The target is a bacterial VCBS repeat-containing protein, possibly a single domain of it.

Target sequence: MPNEVWTDVPFFGSKGTFFADVTGDGLADLIAVNSNGIIIRRSCESSFGPNEVWSSTAFYGEKSTFFADVNGDGKADAIAVNNNGILVRKAFNN

Starting binder sequence: DEEEIDFLMLIRLFIRFPKSGMRAILEVYQIKDEDDGKIKYLVTLTIESKNTTAKFARVFSSYDKAEALVNLIISLLKEFNPDIEIEVEQ

Co-folded model of the target and the binder:
Amino acid sequence: MPNEVWTDVPFFGSKGTFFADVTGDGLADLIAVNSNGIIIRRSCESSFGPNEVWSSTAFYGEKSTFFADVNGDGKADAIAVNNNGILVRKAFNN
Amino acid sequence: DEEEIDFLMLIRLFIRFPKSGMRAILEVYQIKDEDDGKIKYLVTLTIESKNTTAKFARVFSSYDKAEALVNLIISLLKEFNPDIEIEVEQ
């Protein structure tokens, strides 16, 4: 039985924790939205990789934050719903 | 970076679950994709329970598909919770 543990470090976003395919590989990734940025862990079917910075600056909604592919490129984008506007931060190409 | 996009709220439903005390908000926004200039439809669902919040979103290029998802969600919620109360925001 494999004894490798990929989750012994807590993964948590103070503004929300999400699952969505932000890398475009067809597998949902872990997403932690915090007051100062967004961290992800890439999915590898049976595990998650190390922390990666997805956004080095704050991005979240006053009302709500969502992740969905807005531009049709196969990568989920960050969507911030505010009282008087919607902001979208698009996934990077790497 | 960030893009502020034009939007119009088309549907907002407040859903209450009397027995469990759960609440849900189901919304459809018409949005404009800045990359291709096309109109798209953002469907969002937020479900709140005592200890948990779940958020889901999907974007469609067709209003008919967005509306179909809304109707499917409502049908599924009613199947398992026939006493839900739905309030439409005007």

All structures and binding outcomes here are computational predictions, and none has been measured.

## Trial 1: Position 59

This trial puts lysine in place of the binder's Val59, which rests against target Val70 from strand 4. Next to the parent, here the starting design, the variant is predicted to bind far worse. No reliable complex emerges, perhaps because a long, charged side chain suits this nonpolar contact poorly. The parent stays.

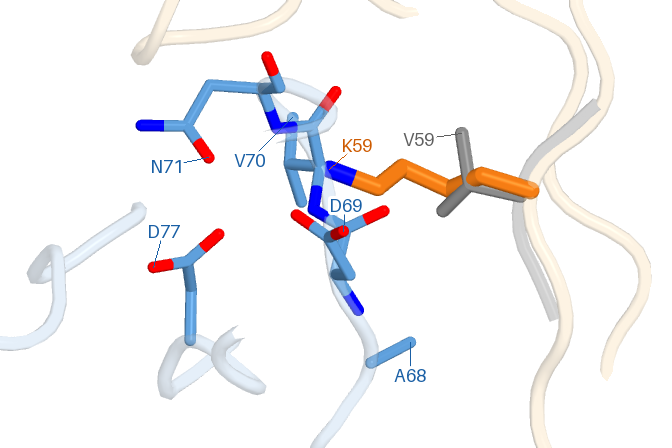
Lysine in place of Val59, overlaid on the parent's pose near target Val70, with the old side chain gray, the new one orange and target residues blue. Each close-up shows one of several predicted models, with close polar atoms joined by dashes; the description keeps to bonds found in a majority of the models.

## Trial 2: Positions 1, 42 and 56

Consider tryptophan in place of both Asp1 and Leu42, with valine in place of Phe56. Leu42, in strand 3, lies against target Ile79, while Asp1 only grazes target residues 88 to 90 and Phe56 grazes target Phe66. Predicted binding falls sharply, and the variant finds no convincing placement. Crowding at position 42 is plausible, though any of the substitutions could be responsible.

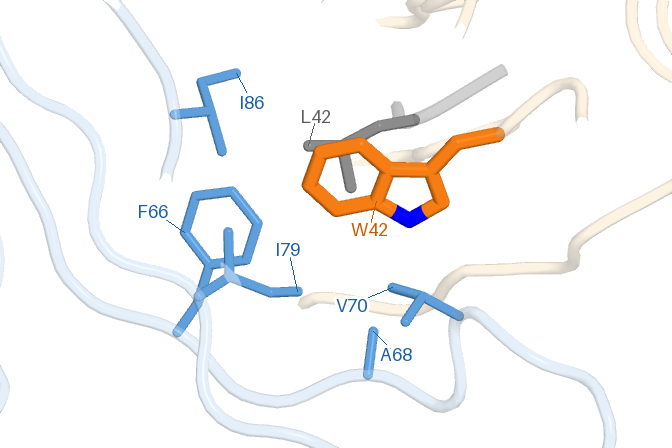
Tryptophan in place of Leu42, near target Phe66, Ile79 and Ile86.

## Trial 3: Position 42

Isoleucine in place of Leu42 is the only substitution, again at the contact with target Ile79. Under this change, predicted binding is worse, and the model cannot place the binder reliably. Isoleucine is as large and as hydrophobic as leucine but branches nearer the backbone, so shape seems to matter here.

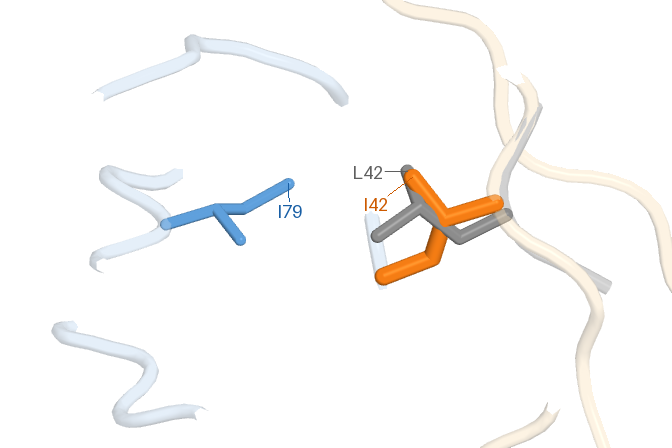
Isoleucine in place of Leu42, beside target Ile79.

## Trial 4: Positions 4, 33, 42 and 57

The binder takes arginine in place of Glu4, glutamate in place of Asp33, tryptophan in place of Leu42 and serine in place of Ala57. On the target, Glu4 touches Leu87, Asp33 brushes Val70 and Asn71, Leu42 meets Ile79, and Ala57 meets Phe66. Compared with the parent, the variant is expected to bind far worse, and its position is uncertain. Tryptophan at 42 is again a suspect, but is not tested alone.

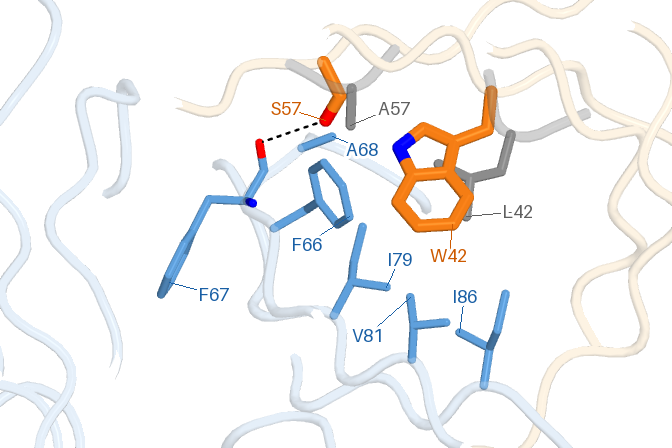
Tryptophan in place of Leu42 and serine in place of Ala57, near target Phe66 and Ile79.

## Trial 5: Positions 4, 5 and 56

Consider tryptophan in place of Glu4, with tyrosine in place of both Ile5 and Phe56. In strand 1, Glu4 touches target Leu87, and Ile5 lies against target Ile86 and Val88, making a backbone hydrogen bond to Ile86. Phe56 skims target Phe66. The combination greatly improves predicted binding and becomes the parent.

Trp4 spreads over target Asn84, Gly85 and Leu87. Tyr5 keeps the backbone bond and touches target Val70 and Val88, while Tyr56 remains marginal. Binder Glu2 gains contact with target Leu87 and Arg89, although Asp35 and Lys55 lose polar interactions. Better coverage of nonpolar surface may explain the gain, which cannot be assigned to one substitution.

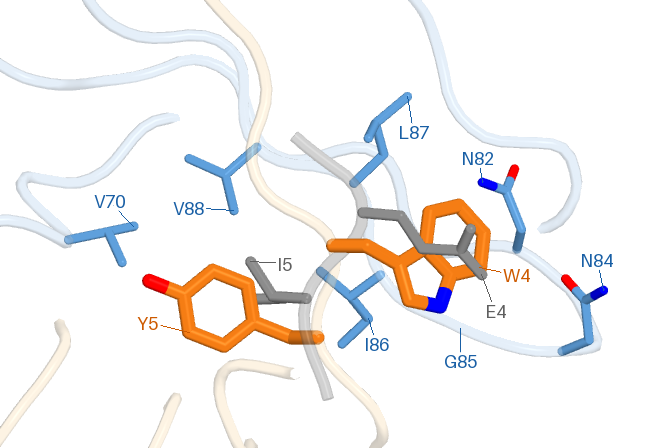
Tyrosine in place of Ile5 and tryptophan in place of Glu4, near target Val70, Ile86, Leu87 and Val88.

## Trial 6: Positions 2, 4 and 5

This trial puts lysine in place of Glu2, glutamate in place of Trp4 and arginine in place of Tyr5. Glu2, in the opening loop, forms a salt bridge with target Arg89, while the two rings cover target Leu87, Val88 and their neighbours. Under these substitutions, modelled binding is far worse. Lys2 loses hold of the target, Glu4 and Arg5 merely brush it, and the backbone bond to target Ile86 disappears. Reversing the charge near Arg89 and placing charges on nonpolar surface probably both hurt.

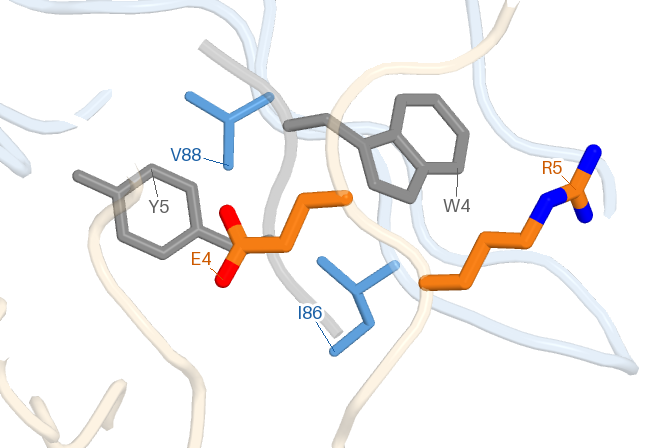
Arginine in place of Tyr5 and glutamate in place of Trp4, with the parent overlaid on the new pose near target Ile86 and Val88.

## Trial 7: Position 55

Here the binder has arginine in place of Lys55, which lies against target Phe18 and Phe66 from strand 4. Next to the parent, the variant is predicted to bind about equally well. Arg55 touches the same rings, suggesting that either side chain can cover them. The parent is retained.

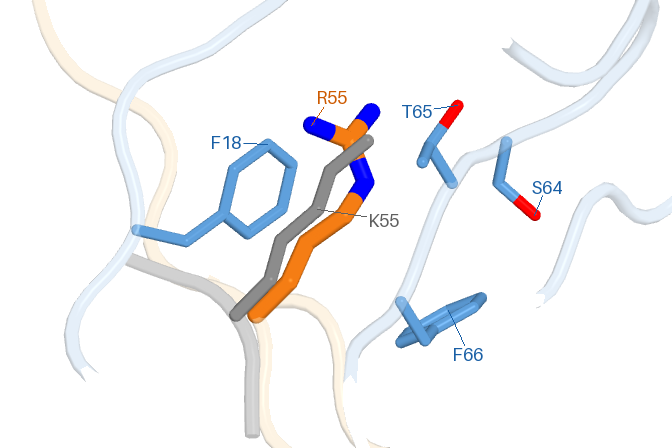
Arginine in place of Lys55, beside target Phe18 and Phe66.

## Trial 8: Positions 1, 2 and 4

Consider serine in place of Asp1, glycine in place of Glu2 and leucine in place of Trp4. In the parent, Asp1 makes a backbone hydrogen bond with target Lys90, Glu2 pairs with target Arg89, and Trp4 covers target Asn84, Gly85 and Leu87. Predicted binding worsens. Leu4 still reaches Gly85 and Leu87, but Ser1 and Gly2 make only glancing contact. Losing the Arg89 salt bridge is a likely cost, one that new bridges from binder Asp33 and Asp35 to target Lys90 apparently do not repay.

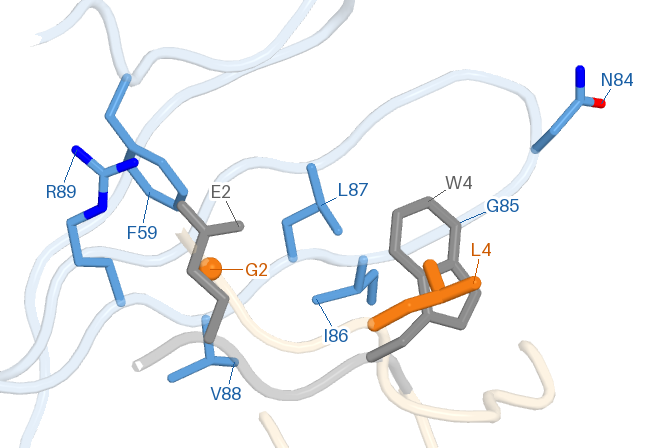
Glycine in place of Glu2 and leucine in place of Trp4, near target Phe59, Leu87 and Arg89.

## Trial 9: Position 4

Valine in place of Trp4 changes the side chain that spans target Asn84, Gly85 and Leu87. Under this substitution, predicted binding is essentially unaffected, and the parent stays. Val4 touches only Leu87, so the ring's wider reach seems dispensable. Valine's liking for strands may also compensate.

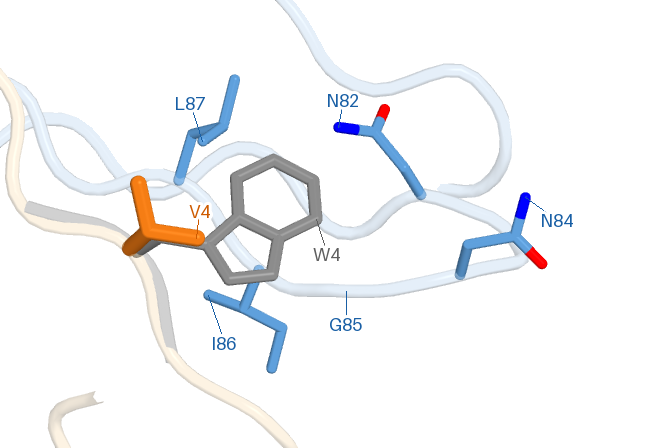
Valine in place of Trp4, near target Asn84, Gly85 and Leu87.

## Trial 10: Positions 3, 42, 45 and 58

The binder takes aspartate in place of Glu3, glutamate in place of Leu42, asparagine in place of Leu45 and alanine in place of Arg58. On the target, Glu3 makes a backbone bond to Val88 and a salt bridge to Lys90, Leu42 meets Ile79, and Leu45 and Arg58 skim Phe66 and Ala68 respectively. Relative to the parent, computed binding is far worse, with no dependable arrangement of the chains. A charge against Ile79 could be costly, as could a polar residue at 45 if it disturbs the fold.

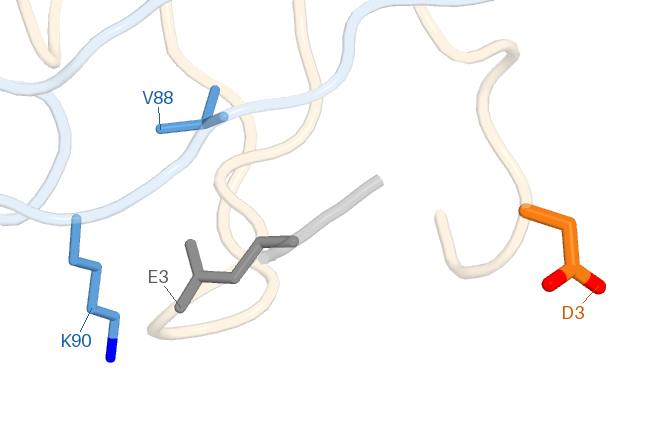
Aspartate in place of Glu3, overlaid on the parent's pose near target Val88 and Lys90.

## Trial 11: Positions 4, 7, 36 and 55

Consider valine in place of Trp4, tyrosine in place of Phe7, threonine in place of Asp36 and proline in place of Lys55. On the target, Trp4 covers Leu87 and its neighbours, Phe7 meets Gly85 and Ile86, and Lys55 meets Phe18 and Phe66. Asp36 makes no lasting contact. Predicted binding hardly moves, so the parent stays.

Val4 keeps Leu87, and Pro55 still touches both rings, which suggests that charge is unnecessary there. Tyr7 keeps the old contacts and adds hydrogen bonds to target Lys63 and the backbone of Asn82 and Asn83. Such bonds may do little more than replace bonds to water.

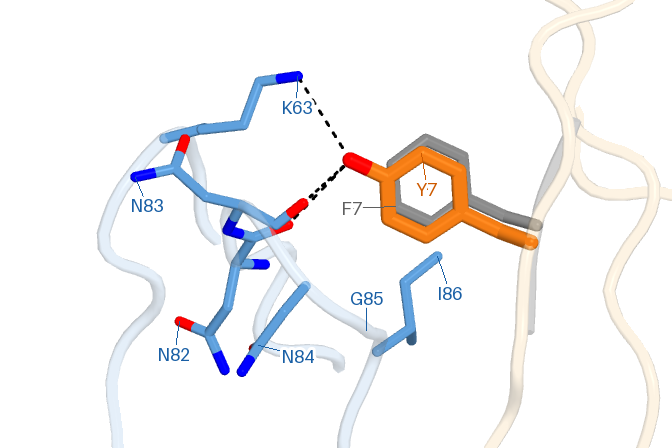
Tyrosine in place of Phe7, near target Lys63, Asn82, Asn83 and Ile86.

## Trial 12: Position 2

This trial puts aspartate in place of Glu2, which touches target Phe59 and Leu87 and forms a salt bridge with target Arg89. Under this substitution, predicted binding is better, and the variant becomes the parent. Asp2 keeps the bridge and the Leu87 contact but leaves Phe59, and binder Asp1 loses its backbone bond to target Lys90. These contacts do not explain the gain, though a shorter acid may give up less flexibility on pairing.

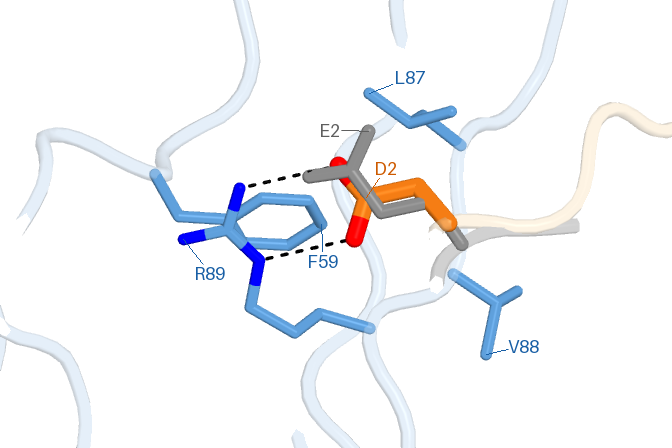
Aspartate in place of Glu2, near target Phe59, Leu87 and Arg89.

## Trial 13: Positions 2, 7, 12 and 58

The substitutions are serine in place of Asp2, isoleucine in place of Phe7, asparagine in place of Arg12 and tyrosine in place of Arg58. On the target, Asp2 pairs with Arg89, Phe7 meets Gly85 and Ile86, Arg12 sits near the similarly charged Lys63, and Arg58 grazes Ala68. Next to the parent, the variant is predicted to bind far worse. Ser2 offers Arg89 only a hydrogen bond, Ile7 and Tyr58 keep the old partners, and Asn12 falls out of contact. The lost salt bridge, perhaps with the lost ring at 7, may outweigh any relief of repulsion.

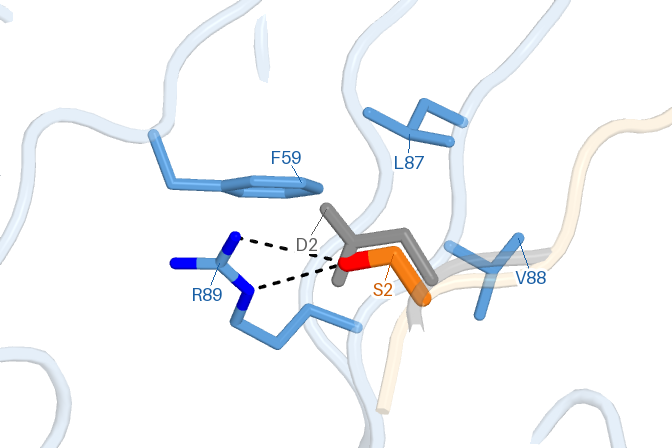
Serine in place of Asp2, near target Leu87 and Arg89.

## Trial 14: Positions 3, 12 and 42

Consider phenylalanine in place of both Glu3 and Leu42, with alanine in place of Arg12. Glu3 engages target Val88 and Lys90, Leu42 meets target Ile79, and Arg12 lies near target Lys63. Predicted binding drops steeply, and no trustworthy complex forms. This fits a need for leucine's shape at 42, although the other substitutions may contribute.

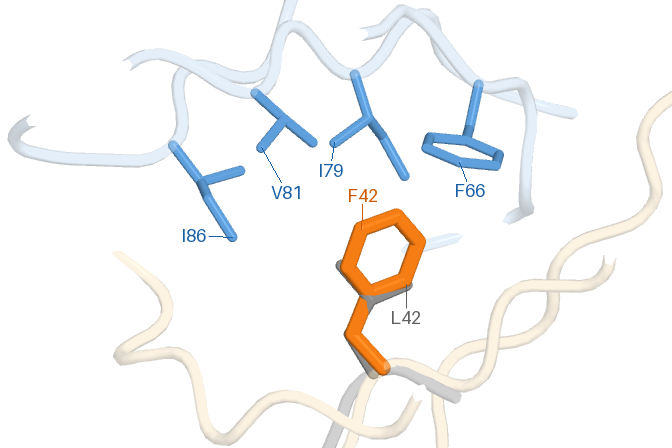
Phenylalanine in place of Leu42, near target Phe66, Ile79 and Ile86.

## Trial 15: Positions 40, 56, 57 and 58

The binder takes tyrosine in place of Lys40, phenylalanine in place of Tyr56, leucine in place of Ala57 and glutamine in place of Arg58. Lys40 hydrogen-bonds to the backbone of target Val70, Ala57 sits against target Phe66, and Tyr56 and Arg58 make faint contact. Under these substitutions, modelled binding is far worse.

Leu57 reaches target Phe66, Ala68 and Ile79, while binder Leu42 loses Ile79, as though displaced by its larger neighbour. Tyr40 makes no replacement bond, and binder Glu3 loses its salt bridge to target Lys90. Any of these losses could matter.

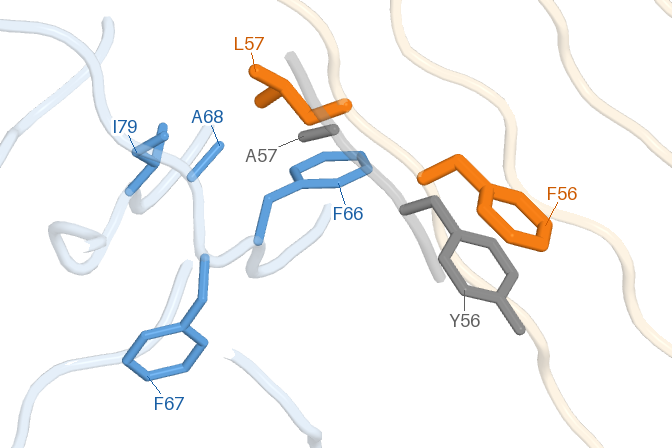
Leucine in place of Ala57 and phenylalanine in place of Tyr56, near target Phe66, Ala68 and Ile79.

## Trial 16: Positions 4, 5 and 55

This trial puts tyrosine in place of Trp4, phenylalanine in place of Tyr5 and arginine in place of Lys55. On the target, Trp4 touches Gly85 and Leu87, Tyr5 engages Val70, Ile86 and Val88, and Lys55 meets Phe18 and Phe66. Beside the parent, the variant is expected to bind about as well, and is not kept. Those contacts all persist, and Tyr4 adds a hydrogen bond to the backbone of target Asn84. The hydroxyl at position 5 appears unnecessary.

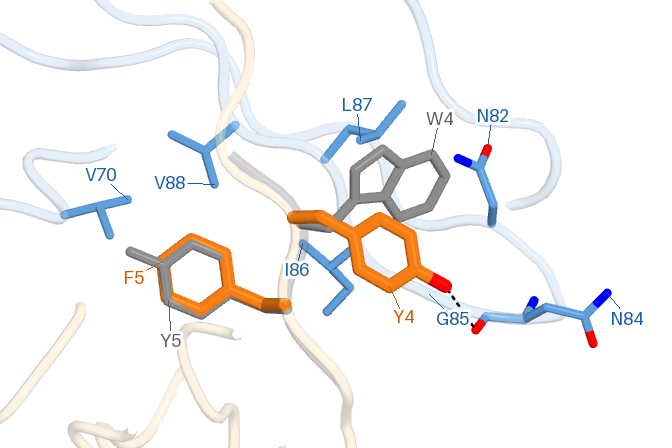
Phenylalanine in place of Tyr5 and tyrosine in place of Trp4, near target Val70, Asn84, Leu87 and Val88.

## Trial 17: Positions 4, 5, 56 and 68

Consider valine in place of Trp4, phenylalanine in place of Tyr5, histidine in place of Tyr56 and glutamate in place of the binder's Ala68. Trp4 and Tyr5 lie along target residues 85 to 88, with Tyr5 also reaching target Val70. Tyr56 skims target Phe66, and binder Ala68 sits in the helix with no stable target contact. Predicted binding improves, making this variant the parent.

Val4 holds target Leu87, and Phe5 keeps target Val88 and the backbone bond to Ile86. His56 stays marginal, and Glu68 stays clear of the target. Binder Asp2 trades target Leu87 for Phe59, and binder Tyr29 leaves target Ile86. The contacts offer no clear reason for the gain.

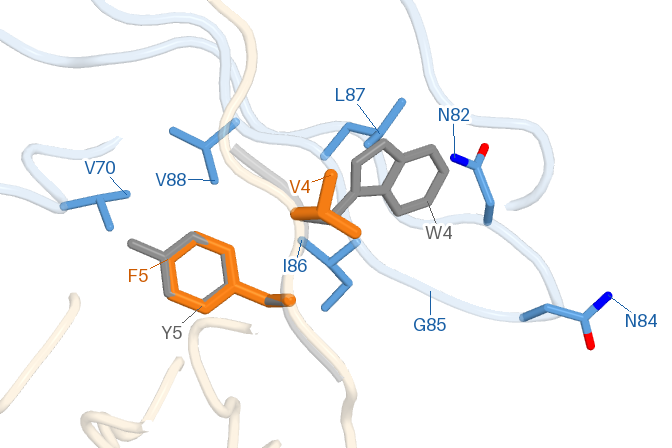
Phenylalanine in place of Tyr5 and valine in place of Trp4, near target Ile86, Leu87 and Val88.

## Trial 18: Position 3

Here the binder has asparagine in place of Glu3, which makes a backbone bond to target Val88 and leans on target Lys90. Under this substitution, predicted binding is about the same, and the parent stays. Asn3 loses Lys90 but keeps the bond, so the backbone probably does most of the work here.

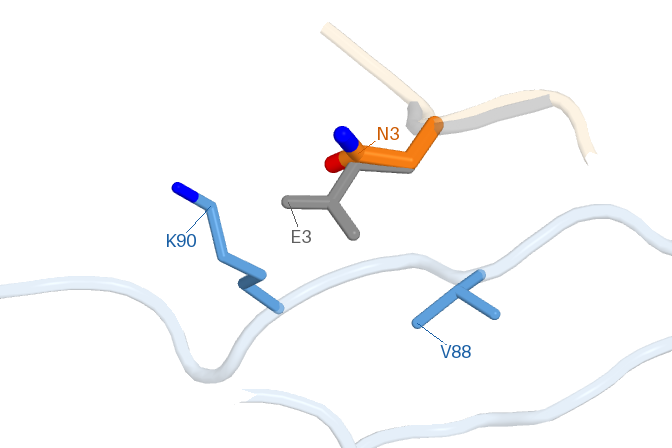
Asparagine in place of Glu3, near target Val88 and Lys90.

## What the predictions favor

The best design comes from trial 17 and is predicted to bind far better than the start, in a confidently modelled complex. It differs from the start at Asp2, Val4, Phe5, His56 and Glu68.

Final binder sequence: DDEVFDFLMLIRLFIRFPKSGMRAILEVYQIKDEDDGKIKYLVTLTIESKNTTAKHARVFSSYDKAEELVNLIISLLKEFNPDIEIEVEQ

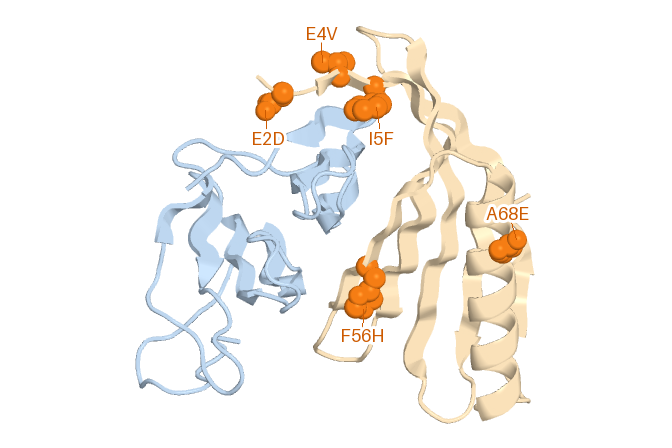
The final complex, with the target pale blue, the binder pale orange and the side chains that differ from the start as orange spheres.

The predictions favor a first strand paired with the target's own, through backbone bonds from binder positions 3 and 5 to target Val88 and Ile86. Position 2 does best with an acid, preferably aspartate, facing target Arg89. Position 4 suits a nonpolar or aromatic residue over target Leu87, and valine is enough. The favored designs carry aromatic rings at 5 and 7, against target Val88 and Ile86 respectively.

Across the rest of the sheet, they retain Leu42 against target Ile79, Val59 against target Val70, Thr44 and a small Ala57 against target Phe66, and Lys40 bonded to the Val70 backbone. Position 55 accepts several side chains that cover target Phe18 and Phe66.

The predictions argue against replacing Leu42, even with isoleucine, and against lysine at 59. With less certainty, since these changes come in groups, they also disfavor removing the acid at 2, enlarging Ala57, and placing charges at 4 and 5, where the binder meets the target's nonpolar surface.